# Changing a minibinder against a DUF222 domain-containing protein

The target was a DUF222 domain-containing protein from Streptosporangiaceae.

Target sequence: MQSIDDILGQMRLPERVYPLCVRPDLQAEWEQAEAELEAAQRSTGDSLAGVSTAVKSAAKKVQQLEAEMAEHTIPITLRALTHKAWSDLVAAHPPREDSEDGSWNAETFGPALLAACAAAPAIDVEKANALVDRMTMGQWNDLQRVLFNLNASGVDVPKSWRASAVLASSKKR

Starting binder sequence: SDDRMSEIKLQFAISLTKYVAQHGGSDAAIRKSIRDLSRNQLEQLADALAAEPDSKAARRVLAQVRYILRNR

Structure prediction before any mutation:
């Protein structure tokens, strides 16, 4: 096969794109517009004349909000840390004395992990703290979950149940 | 297949759930942070949280883990 040098050159760390919506207020508008579309579809659900003007108008409103939200959604590429980078980061954020901190400082580790994992755009610690300070609790908790899972996951050779099911049901020669 | 969490994943689950509990998270928010864990993984987490009897956050999270186990 190839040399160890070739293998080392091919190795990559896991990555995940995290879509950060900076306008969660638009989410509420989208939910309302989606509910209006669903209601319009129910009102004309058995129409044989095709899609009503009310349904088309409601669908366009939903799509306009989706487009607006996409303009205010920033893709952040997150990359897992190497074993050593992970260990060094934990060591840099030791649990506080006389606190409920577990393995690391519960207040400083999360933003530091975000900064360390952010590959595009690059985010230093000052900017990571600034982002976290502008997030809802729900947004920050979700991002932390993504960061933790990215760094905690092993990598196995995958097997798609979906692909297997499709090919099994499509018995052809 | 591996039904148990690795030690690192267990540390993350403990850290995140206690963080949610300490920062004004609702009981539902705590449950959401662990909704993907299997029964065995939830039992593993419960055992780890029970080992911290003096932690108010751990006790609150433990109550939510047990709620999920009771209702699953």
């Amino acid at each position: 096969m190839q040399s160890i040098d070739d293998i080392l050159g091919q190795m990559r760390l896991p990555e995940r794109v995290y879509p950060l919506c900076v306008r969660p207020d638009l989410q509420a508008e989208w939910e309302q517009a989606e509910a209006e579309l669903e209601a319009a579809q129910r009102s004309t659900g058995d129409s044989l004349a095709g899609v009503s003007t009310a349904v088309k108008s409601a669908a366009k409103k939903v799509q306009q909000l989706e487009a607006e939200m996409a303009e205010h959604t920033i893709p952040i590429t997150l990359r897992a840390l190497t074993h050593k980078a992970w260990s060094d980061l934990v060591a840099a954020h030791p649990p506080r004395e006389d606190s409920e901190d577990g393995s690391w400082n519960a207040e400083t580790f999360g933003p530091a992990l975000l900064a360390a994992c952010a590959a595009a755009p690059a985010i230093d610690v000052e900017k990571a703290n600034a982002l976290v300070d502008r997030m809802t609790m729900g947004q920050w908790n979700d991002l932390q979950r993504v960061l933790f899972n990215l760094n905690a996951s092993g990598v196995d050779v995958p097997k798609s149940w979906r692909a297997s099911a499709v090919l099994a049901s499509s018995k052809k020669r | 297949s591996d039904d148990r969490m690795s030690e690192i994943k267990l540390q993350f689950a403990i850290s995140l759930t206690k963080y949610v509990a300490q920062h004004g998270g609702s009981d539902a928010a705590i449950r959401k942070s662990i909704r993907d864990l299997s029964r065995n993984q939830l039992e593993q987490l419960a055992d780890a949280l029970a080992a911290e009897p003096d932690s108010k956050a751990a006790r609150r999270v433990l109550a939510q883990v047990r709620y999920i186990l009771r209702n699953r």

All structures and binding outcomes described here were computed predictions, and none was measured experimentally.

## Mutant 1: Ile12, Glu15, Phe16

With isoleucine in place of Phe12, glutamate in place of Ser15 and phenylalanine in place of Leu16, all in the binder's first helix, predicted binding was improved. The smaller Ile12 still lay against the target's Trp86, Phe148 and Ala152 but gave up Trp104 and Asn151. Glu15 traded serine's hydrogen bond to target Trp104 for bonds to Ser103, including its backbone, while Phe16 extended leucine's packing to target Asn141. No single change could be credited, and all three were carried forward in the incumbent, the best design so far.

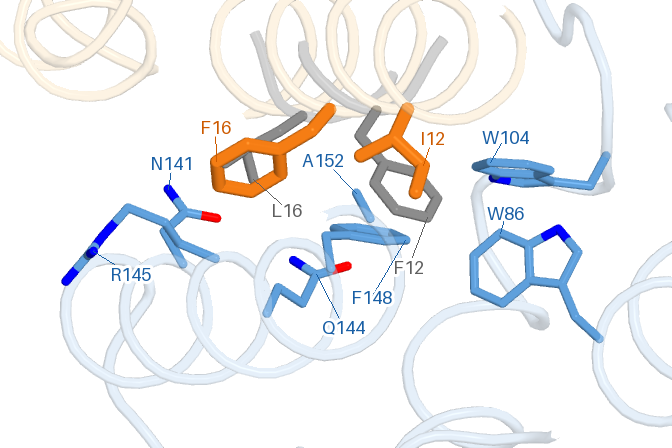
Isoleucine in place of Phe12 and phenylalanine in place of Leu16 (old side chains gray, new orange), with target residues including Trp86 and Phe148 in blue. Only one of the repeated predictions is pictured each time, with dashes for its possible hydrogen bonds; the discussion ignores those that don't recur across predictions.

## Mutant 2: Asn8, Thr12, Asn19, His55

Asparagine in place of Ile8, threonine in place of Ile12, asparagine in place of Tyr19 and histidine in place of Ser55 sharply reduced predicted binding. The mutant could not be placed reliably, so its contacts were unknown. In the incumbent, both isoleucines touched the target's Trp86, and Tyr19 packed against and hydrogen-bonded to target Trp140. Small polar side chains probably covered these aromatic surfaces poorly.

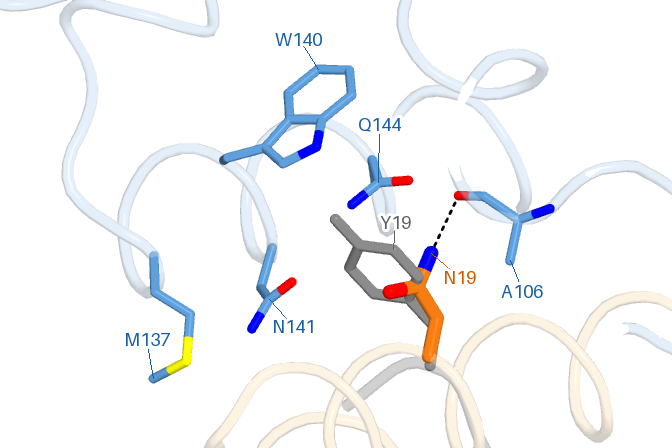
Asparagine in place of Tyr19, with target Ala106, Trp140 and Gln144.

## Mutant 3: Phe11, Lys15, Asn16, Met57

Phenylalanine in place of Gln11, lysine in place of Glu15, asparagine in place of Phe16 and methionine in place of Ala57 were together predicted to be very harmful. No trustworthy complex emerged. Gln11 and Glu15 had both hydrogen-bonded to the target's Ser103. Phenylalanine's side chain cannot form such bonds and lysine's cannot accept them, which may have released that target loop.

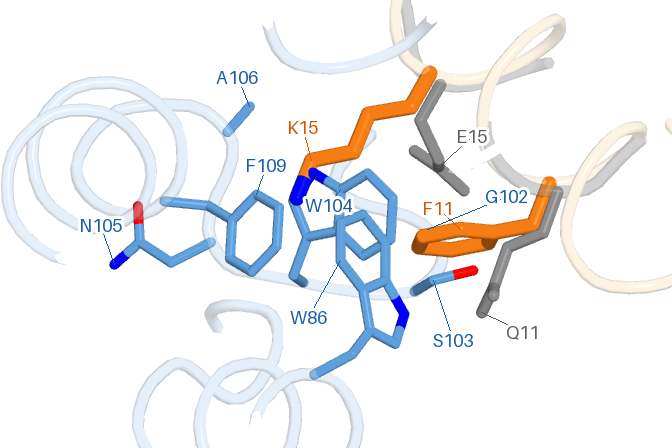
Lysine in place of Glu15 and phenylalanine in place of Gln11, overlaid on the incumbent's pose beside target Ser103 and Trp104.

## Mutant 4: Trp9, Tyr12, Gly18

This mutant carried tryptophan in place of Lys9, tyrosine in place of Ile12 and glycine in place of Lys18, and predicted binding was greatly reduced. Its position on the target was uncertain. The larger rings may have crowded target Ala152, which Lys9 and Ile12 had touched, and flexible glycine may have loosened the helix where Lys18 had bonded to the backbone of target Glu100.

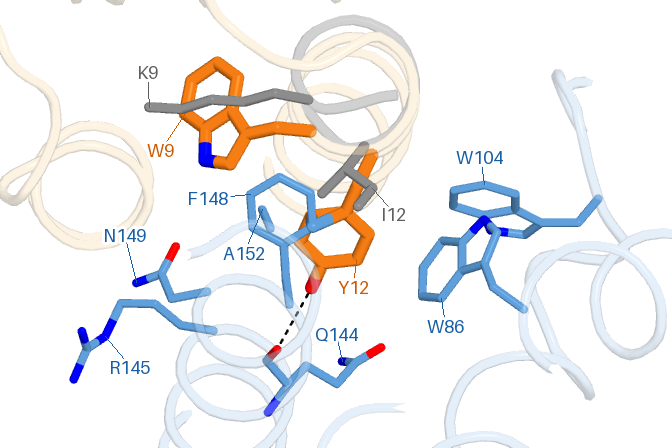
Tyrosine in place of Ile12 and tryptophan in place of Lys9, with target Trp86, Phe148 and Ala152.

## Mutant 5: Ile11, Tyr16, Ala19, Ala20

Combining isoleucine in place of Gln11, tyrosine in place of Phe16 and alanine in place of both Tyr19 and Val20 left predicted binding much reduced. Without a dependable structure, the cause could only be inferred: Ala19 lacked the ring and hydroxyl that had met the target's Trp140, and Ile11 lacked the amide that had bonded to target Ser103.

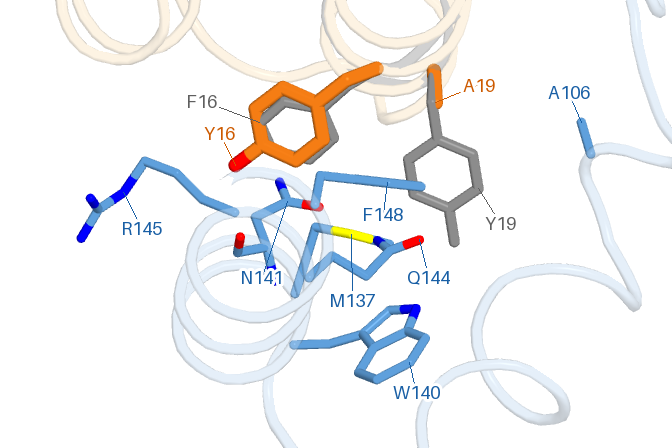
Tyrosine in place of Phe16 and alanine in place of Tyr19, overlaid on the incumbent's pose beside target Trp140 and Phe148.

## Mutant 6: Phe12, Ser22, Pro56

Phenylalanine in place of Ile12, serine in place of Gln22 and proline in place of Lys56 were predicted to be harmful as a set. Phe12 regained the target's Trp104 and Asn151, but the short Ser22 scarcely reached target Glu100, losing glutamine's hydrogen bond. Binder Ser55 lost its bond to that glutamate too. Wider packing apparently did not make up for these polar losses.

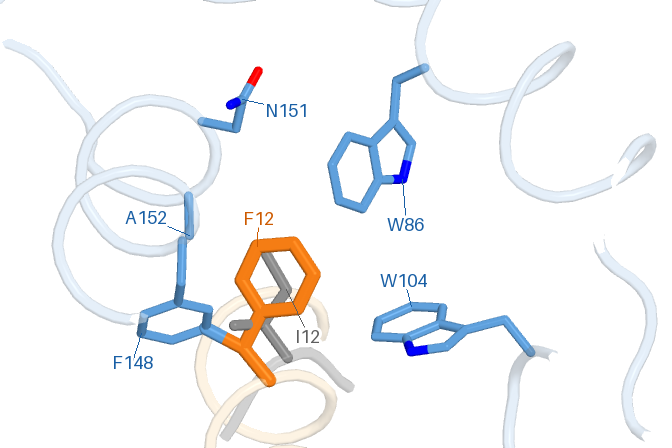
Phenylalanine in place of Ile12, with target Trp86, Trp104 and Phe148.

## Mutant 7: Ala15, Val23, Asn55

With alanine in place of Glu15, valine in place of His23 and asparagine in place of Ser55, predicted binding was strongly reduced. The original residues had hydrogen-bonded to the target's Ser103, Glu107 and Glu100, respectively. The mutant had no clear binding position, perhaps because alanine and valine offered no polar side chains to these loop residues.

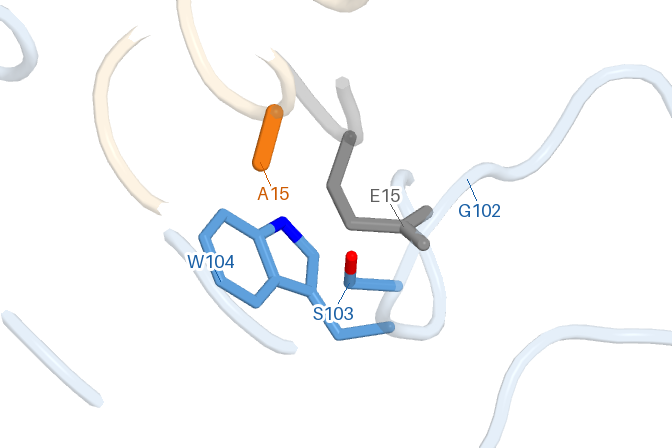
Alanine in place of Glu15, with target Gly102, Ser103 and Trp104.

## Mutant 8: Arg9, Leu12, Pro16

Arginine in place of Lys9, leucine in place of Ile12 and proline in place of Phe16 greatly reduced predicted binding. Arg9 and Leu12 kept their predecessors' partners, but Pro16 touched only the target's Phe148, abandoning Asn141, Gln144 and Arg145. Proline also lacks the backbone hydrogen that helices rely on, and distortion might explain why binder Lys18 and Gln22 lost their bonds to target Glu100.

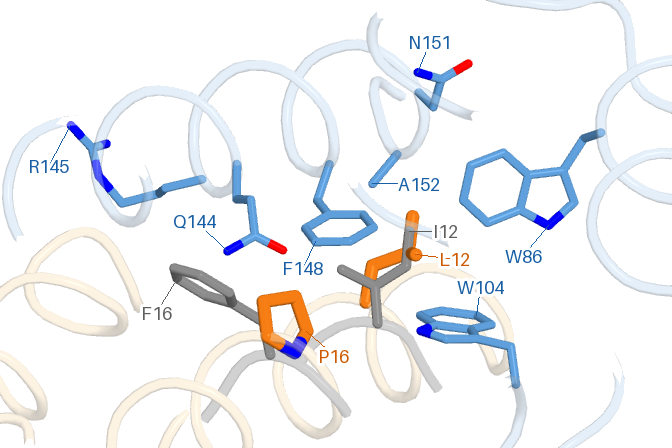
Leucine in place of Ile12 and proline in place of Phe16, with target Trp86, Arg145 and Phe148.

## Mutant 9: Asp8, Ser15, Lys22, Asn23

The combination of aspartate in place of Ile8, serine in place of Glu15, lysine in place of Gln22 and asparagine in place of His23 was predicted to be severely harmful. The modelled complex was too uncertain to interpret. Asp8 would have brought a charge against the target's Trp86, and Ser15 was probably too short to reach target Ser103.

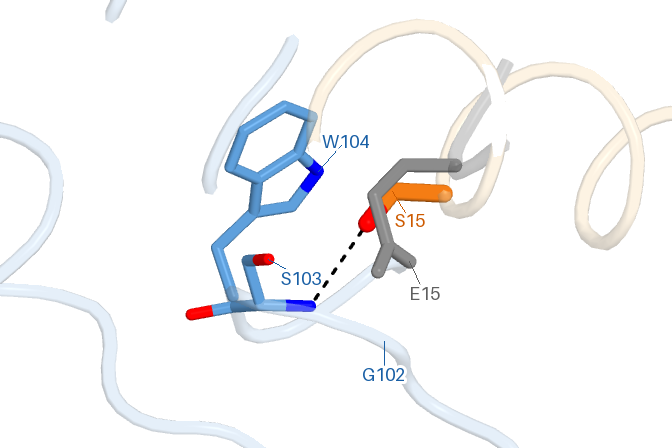
Serine in place of Glu15, with target Gly102, Ser103 and Trp104.

## Mutant 10: Leu16, Ser22, Lys23, Asp68

Leucine in place of Phe16, serine in place of Gln22, lysine in place of His23 and aspartate in place of Ile68 reduced predicted binding. Leu16 lost the target's Asn141 and Gln144, and binder positions 22 and 55 no longer bonded to target Glu100. New salt bridges, from Lys23 to target Glu107 and from binder Asp36 to target Arg145, apparently could not compensate. Asp68, in the fourth helix, made no lasting target contact.

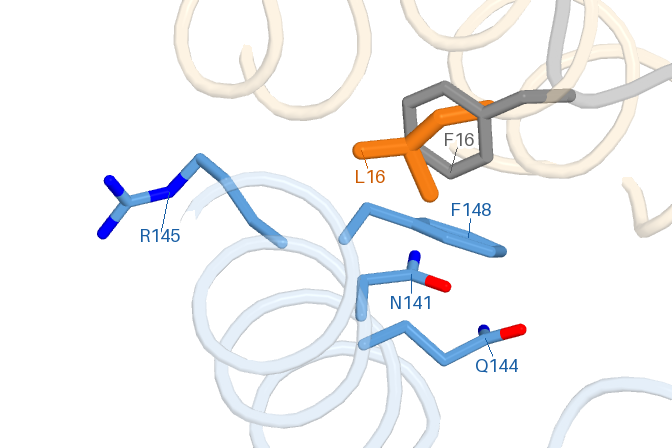
Leucine in place of Phe16, with target Asn141, Gln144, Arg145 and Phe148.

## Mutant 11: Leu18, Leu19, Glu56

With leucine in place of both Lys18 and Tyr19 and glutamate in place of Lys56, predicted binding was steeply reduced. No reliable arrangement was found. Leucine suits a helix but could not reproduce the hydrogen bonds to the target's Glu100 backbone and Trp140. Glu56 may also have repelled that nearby target glutamate.

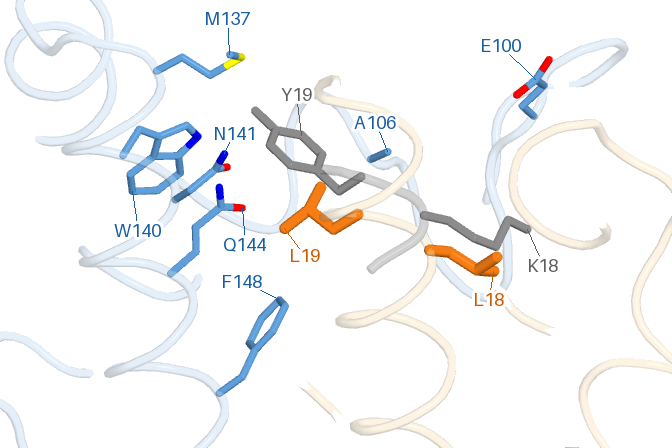
Leucine in place of Tyr19 and Lys18, with target Glu100, Ala106 and Trp140.

## Mutant 12: Leu8, His16, Trp23

Together, leucine in place of Ile8, histidine in place of Phe16 and tryptophan in place of His23 were predicted to be very harmful. Leu8 added contact with the target's Ala152, but the smaller, more polar His16 lost target Arg145. Trp23 rested against target Glu107 without histidine's hydrogen bond, and binder Gln22 lost its bond to target Glu100. These losses plausibly outweighed the gain.

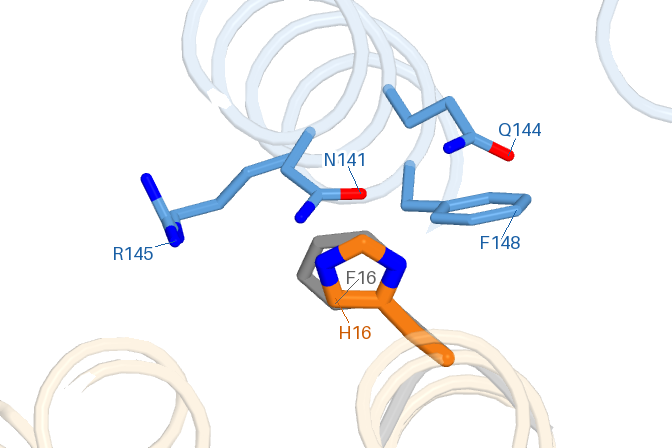
Histidine in place of Phe16, with target Asn141, Gln144, Arg145 and Phe148.

## Mutant 13: Met11, Lys16, Arg18, Val19

Methionine in place of Gln11, lysine in place of Phe16, arginine in place of Lys18 and valine in place of Tyr19 sharply reduced predicted binding. The binder's placement was unresolved. Both rings that had lain along the target helix from Trp140 to Phe148 were gone, and Lys16 may have set a positive charge beside target Arg145.

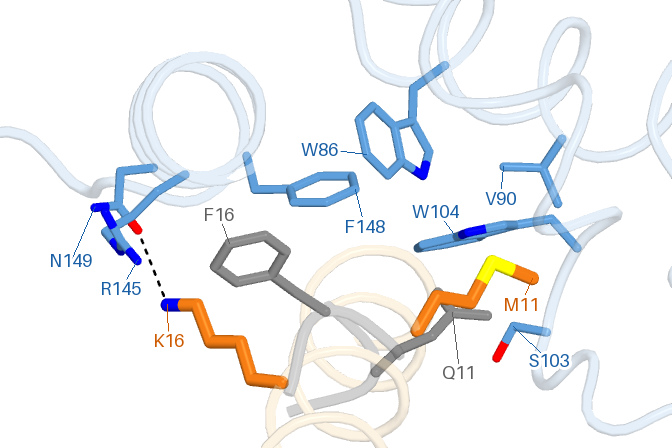
Methionine in place of Gln11 and lysine in place of Phe16, with target Ser103, Trp104 and Arg145.

## Mutant 14: Trp16, Arg22, Leu56, Arg57

Given tryptophan in place of Phe16, arginine in place of both Gln22 and Ala57, and leucine in place of Lys56, the binder showed greatly reduced predicted binding. Arg22 and Arg57 formed salt bridges with the target's Glu107 and Glu100, respectively, though Arg22 also approached the like-charged target Arg96. Trp16 lost target Arg145, and binder Tyr19 stopped packing against target Trp140, suggesting that the bulkier ring fitted poorly.

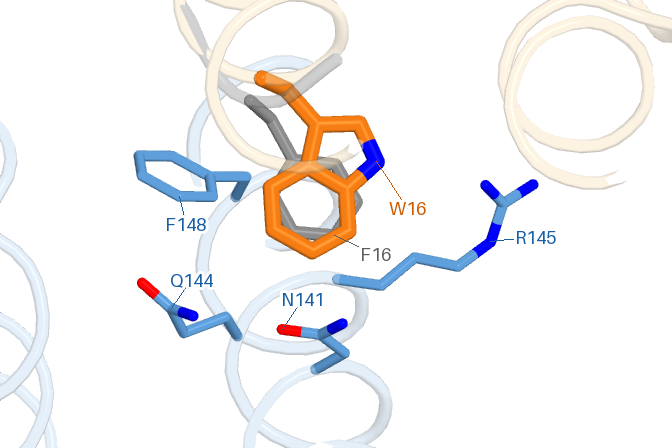
Tryptophan in place of Phe16, with target Asn141, Gln144, Arg145 and Phe148.

## Mutant 15: Ser15, Leu16, Ile20

Serine in place of Glu15, leucine in place of Phe16 and isoleucine in place of Val20 were jointly predicted to be harmful. Ser15 touched only the target's Trp104 and Leu16 only its Arg145, although Ile20 settled against target Asn141. This mutant undid two of the first mutant's changes, suggesting that Glu15, Phe16 or both had contributed to that gain.

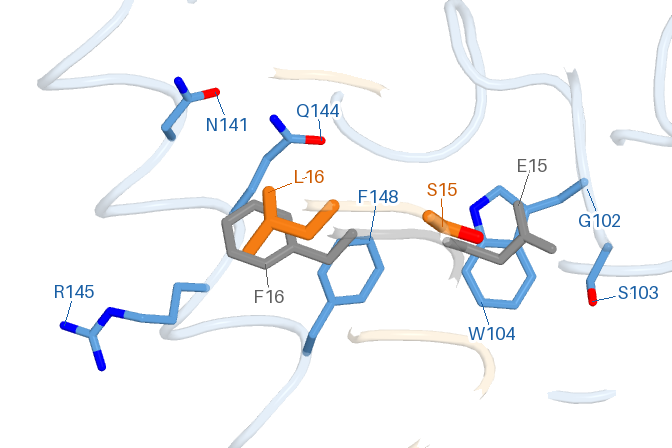
Leucine in place of Phe16 and serine in place of Glu15, with target Ser103, Trp104 and Arg145.

## Mutant 16: Asn12, Asp15, Ala20, Asn56

With asparagine in place of both Ile12 and Lys56, aspartate in place of Glu15 and alanine in place of Val20, predicted binding was heavily reduced. The new contacts could not be established. A polar amide at position 12 probably suited the target's Trp86 and Phe148 poorly, while Asp15 kept glutamate's charge with less reach toward target Ser103.

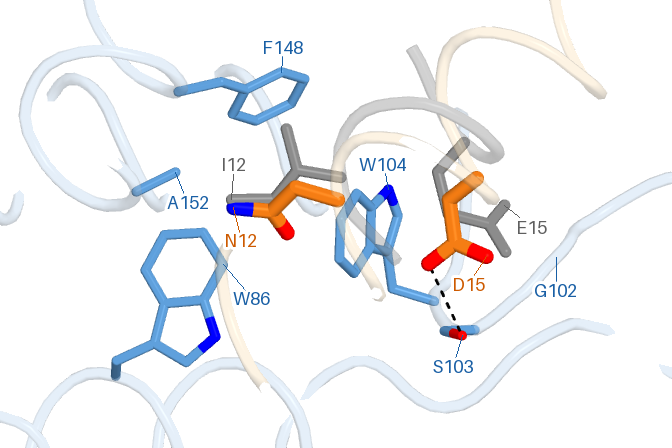
Aspartate in place of Glu15 and asparagine in place of Ile12, with target Trp86, Ser103 and Phe148.

## Mutant 17: Leu12, Asp15, Ile20, Arg56

Leucine in place of Ile12, aspartate in place of Glu15, isoleucine in place of Val20 and arginine in place of Lys56 were predicted to be very harmful. Each change preserved chemical character, yet no credible complex resulted. Leu12 and Ile20 had each packed against the target in earlier mutants, so the shortened acid at position 15 was a plausible but unproven cause.

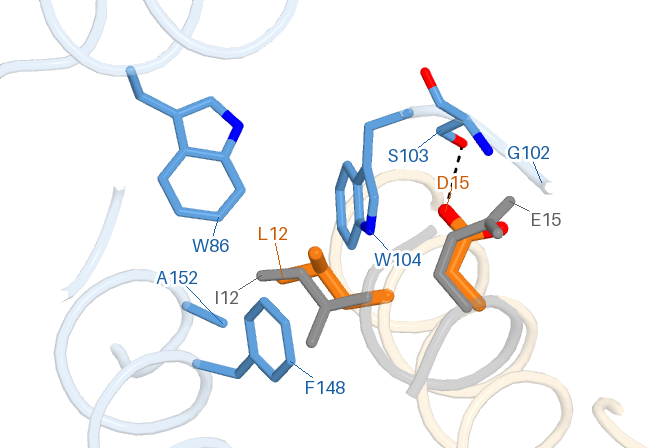
Aspartate in place of Glu15 and leucine in place of Ile12, with target Trp86, Ser103 and Phe148.

## Mutant 18: Leu5, Leu8, Glu11, Glu28

With leucine in place of both Met5 and Ile8 and glutamate in place of both Gln11 and Ala28, predicted binding was improved. Leu8 kept the target's Trp86 and added Ala152, while Glu11 retained glutamine's contacts with target Ser103 and Trp104. Leu5 and Glu28 had no consistent target partner, and binder Glu15 lost its bond to the side chain of target Ser103. The added packing may have helped, but the contacts did not fully explain the gain. This mutant became the incumbent.

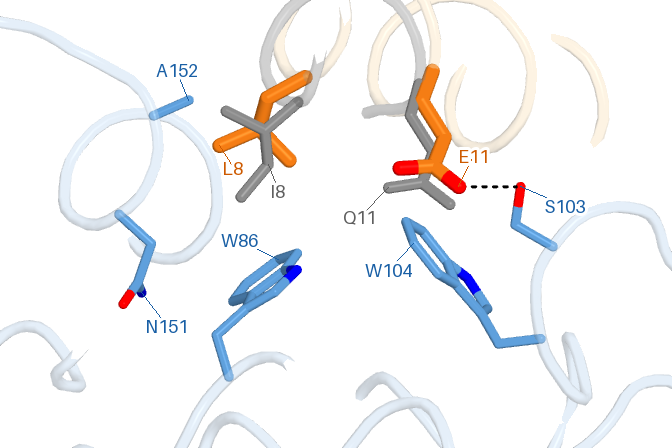
Glutamate in place of Gln11 and leucine in place of Ile8, with target Trp86, Ser103 and Ala152.

## What the predictions favored

The best design overall was mutant 18, which also carried the changes of mutant 1. Its predicted binding was greatly improved over the start, and its interface was modelled with confidence.

Final binder sequence: SDDRLSELKLEIAIEFTKYVAQHGGSDEAIRKSIRDLSRNQLEQLADALAAEPDSKAARRVLAQVRYILRNR

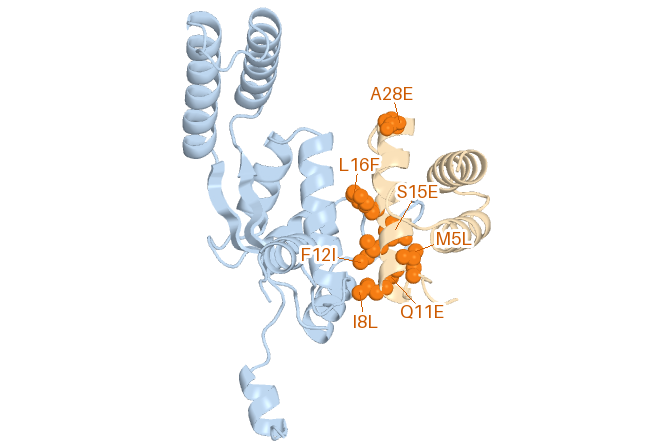
The whole final complex, with the target pale blue, the binder pale orange and side chains that differ from the start as orange spheres.

The predictions favored an interface carried mainly by the binder's first helix. Aliphatic Leu8 and Ile12 covered the target's Trp86, Phe148 and Ala152 between them. Phe16 laid a nonpolar ring across target Asn141, Gln144, Arg145 and Phe148, and Tyr19 offered target Trp140 both packing and a hydrogen bond.

Along the target's loop, they favored hydrogen-bonding partners with enough reach: binder Glu11 for Ser103, binder Glu15 for the Gly102 and Ser103 backbone, and binder His23 for Glu107. Target Glu100 was held by the binder's Lys18, Gln22 and Ser55 and the backbone of Lys56 and Ala57.

Because changes always came in groups, individual preferences remained inferences. The predictions disfavored mutants that replaced the binder's Phe16 or Tyr19, shortened Glu15 or reversed its charge, made positions 8 or 12 polar, or gave up hydrogen bonds to target Glu100, even when new salt bridges formed.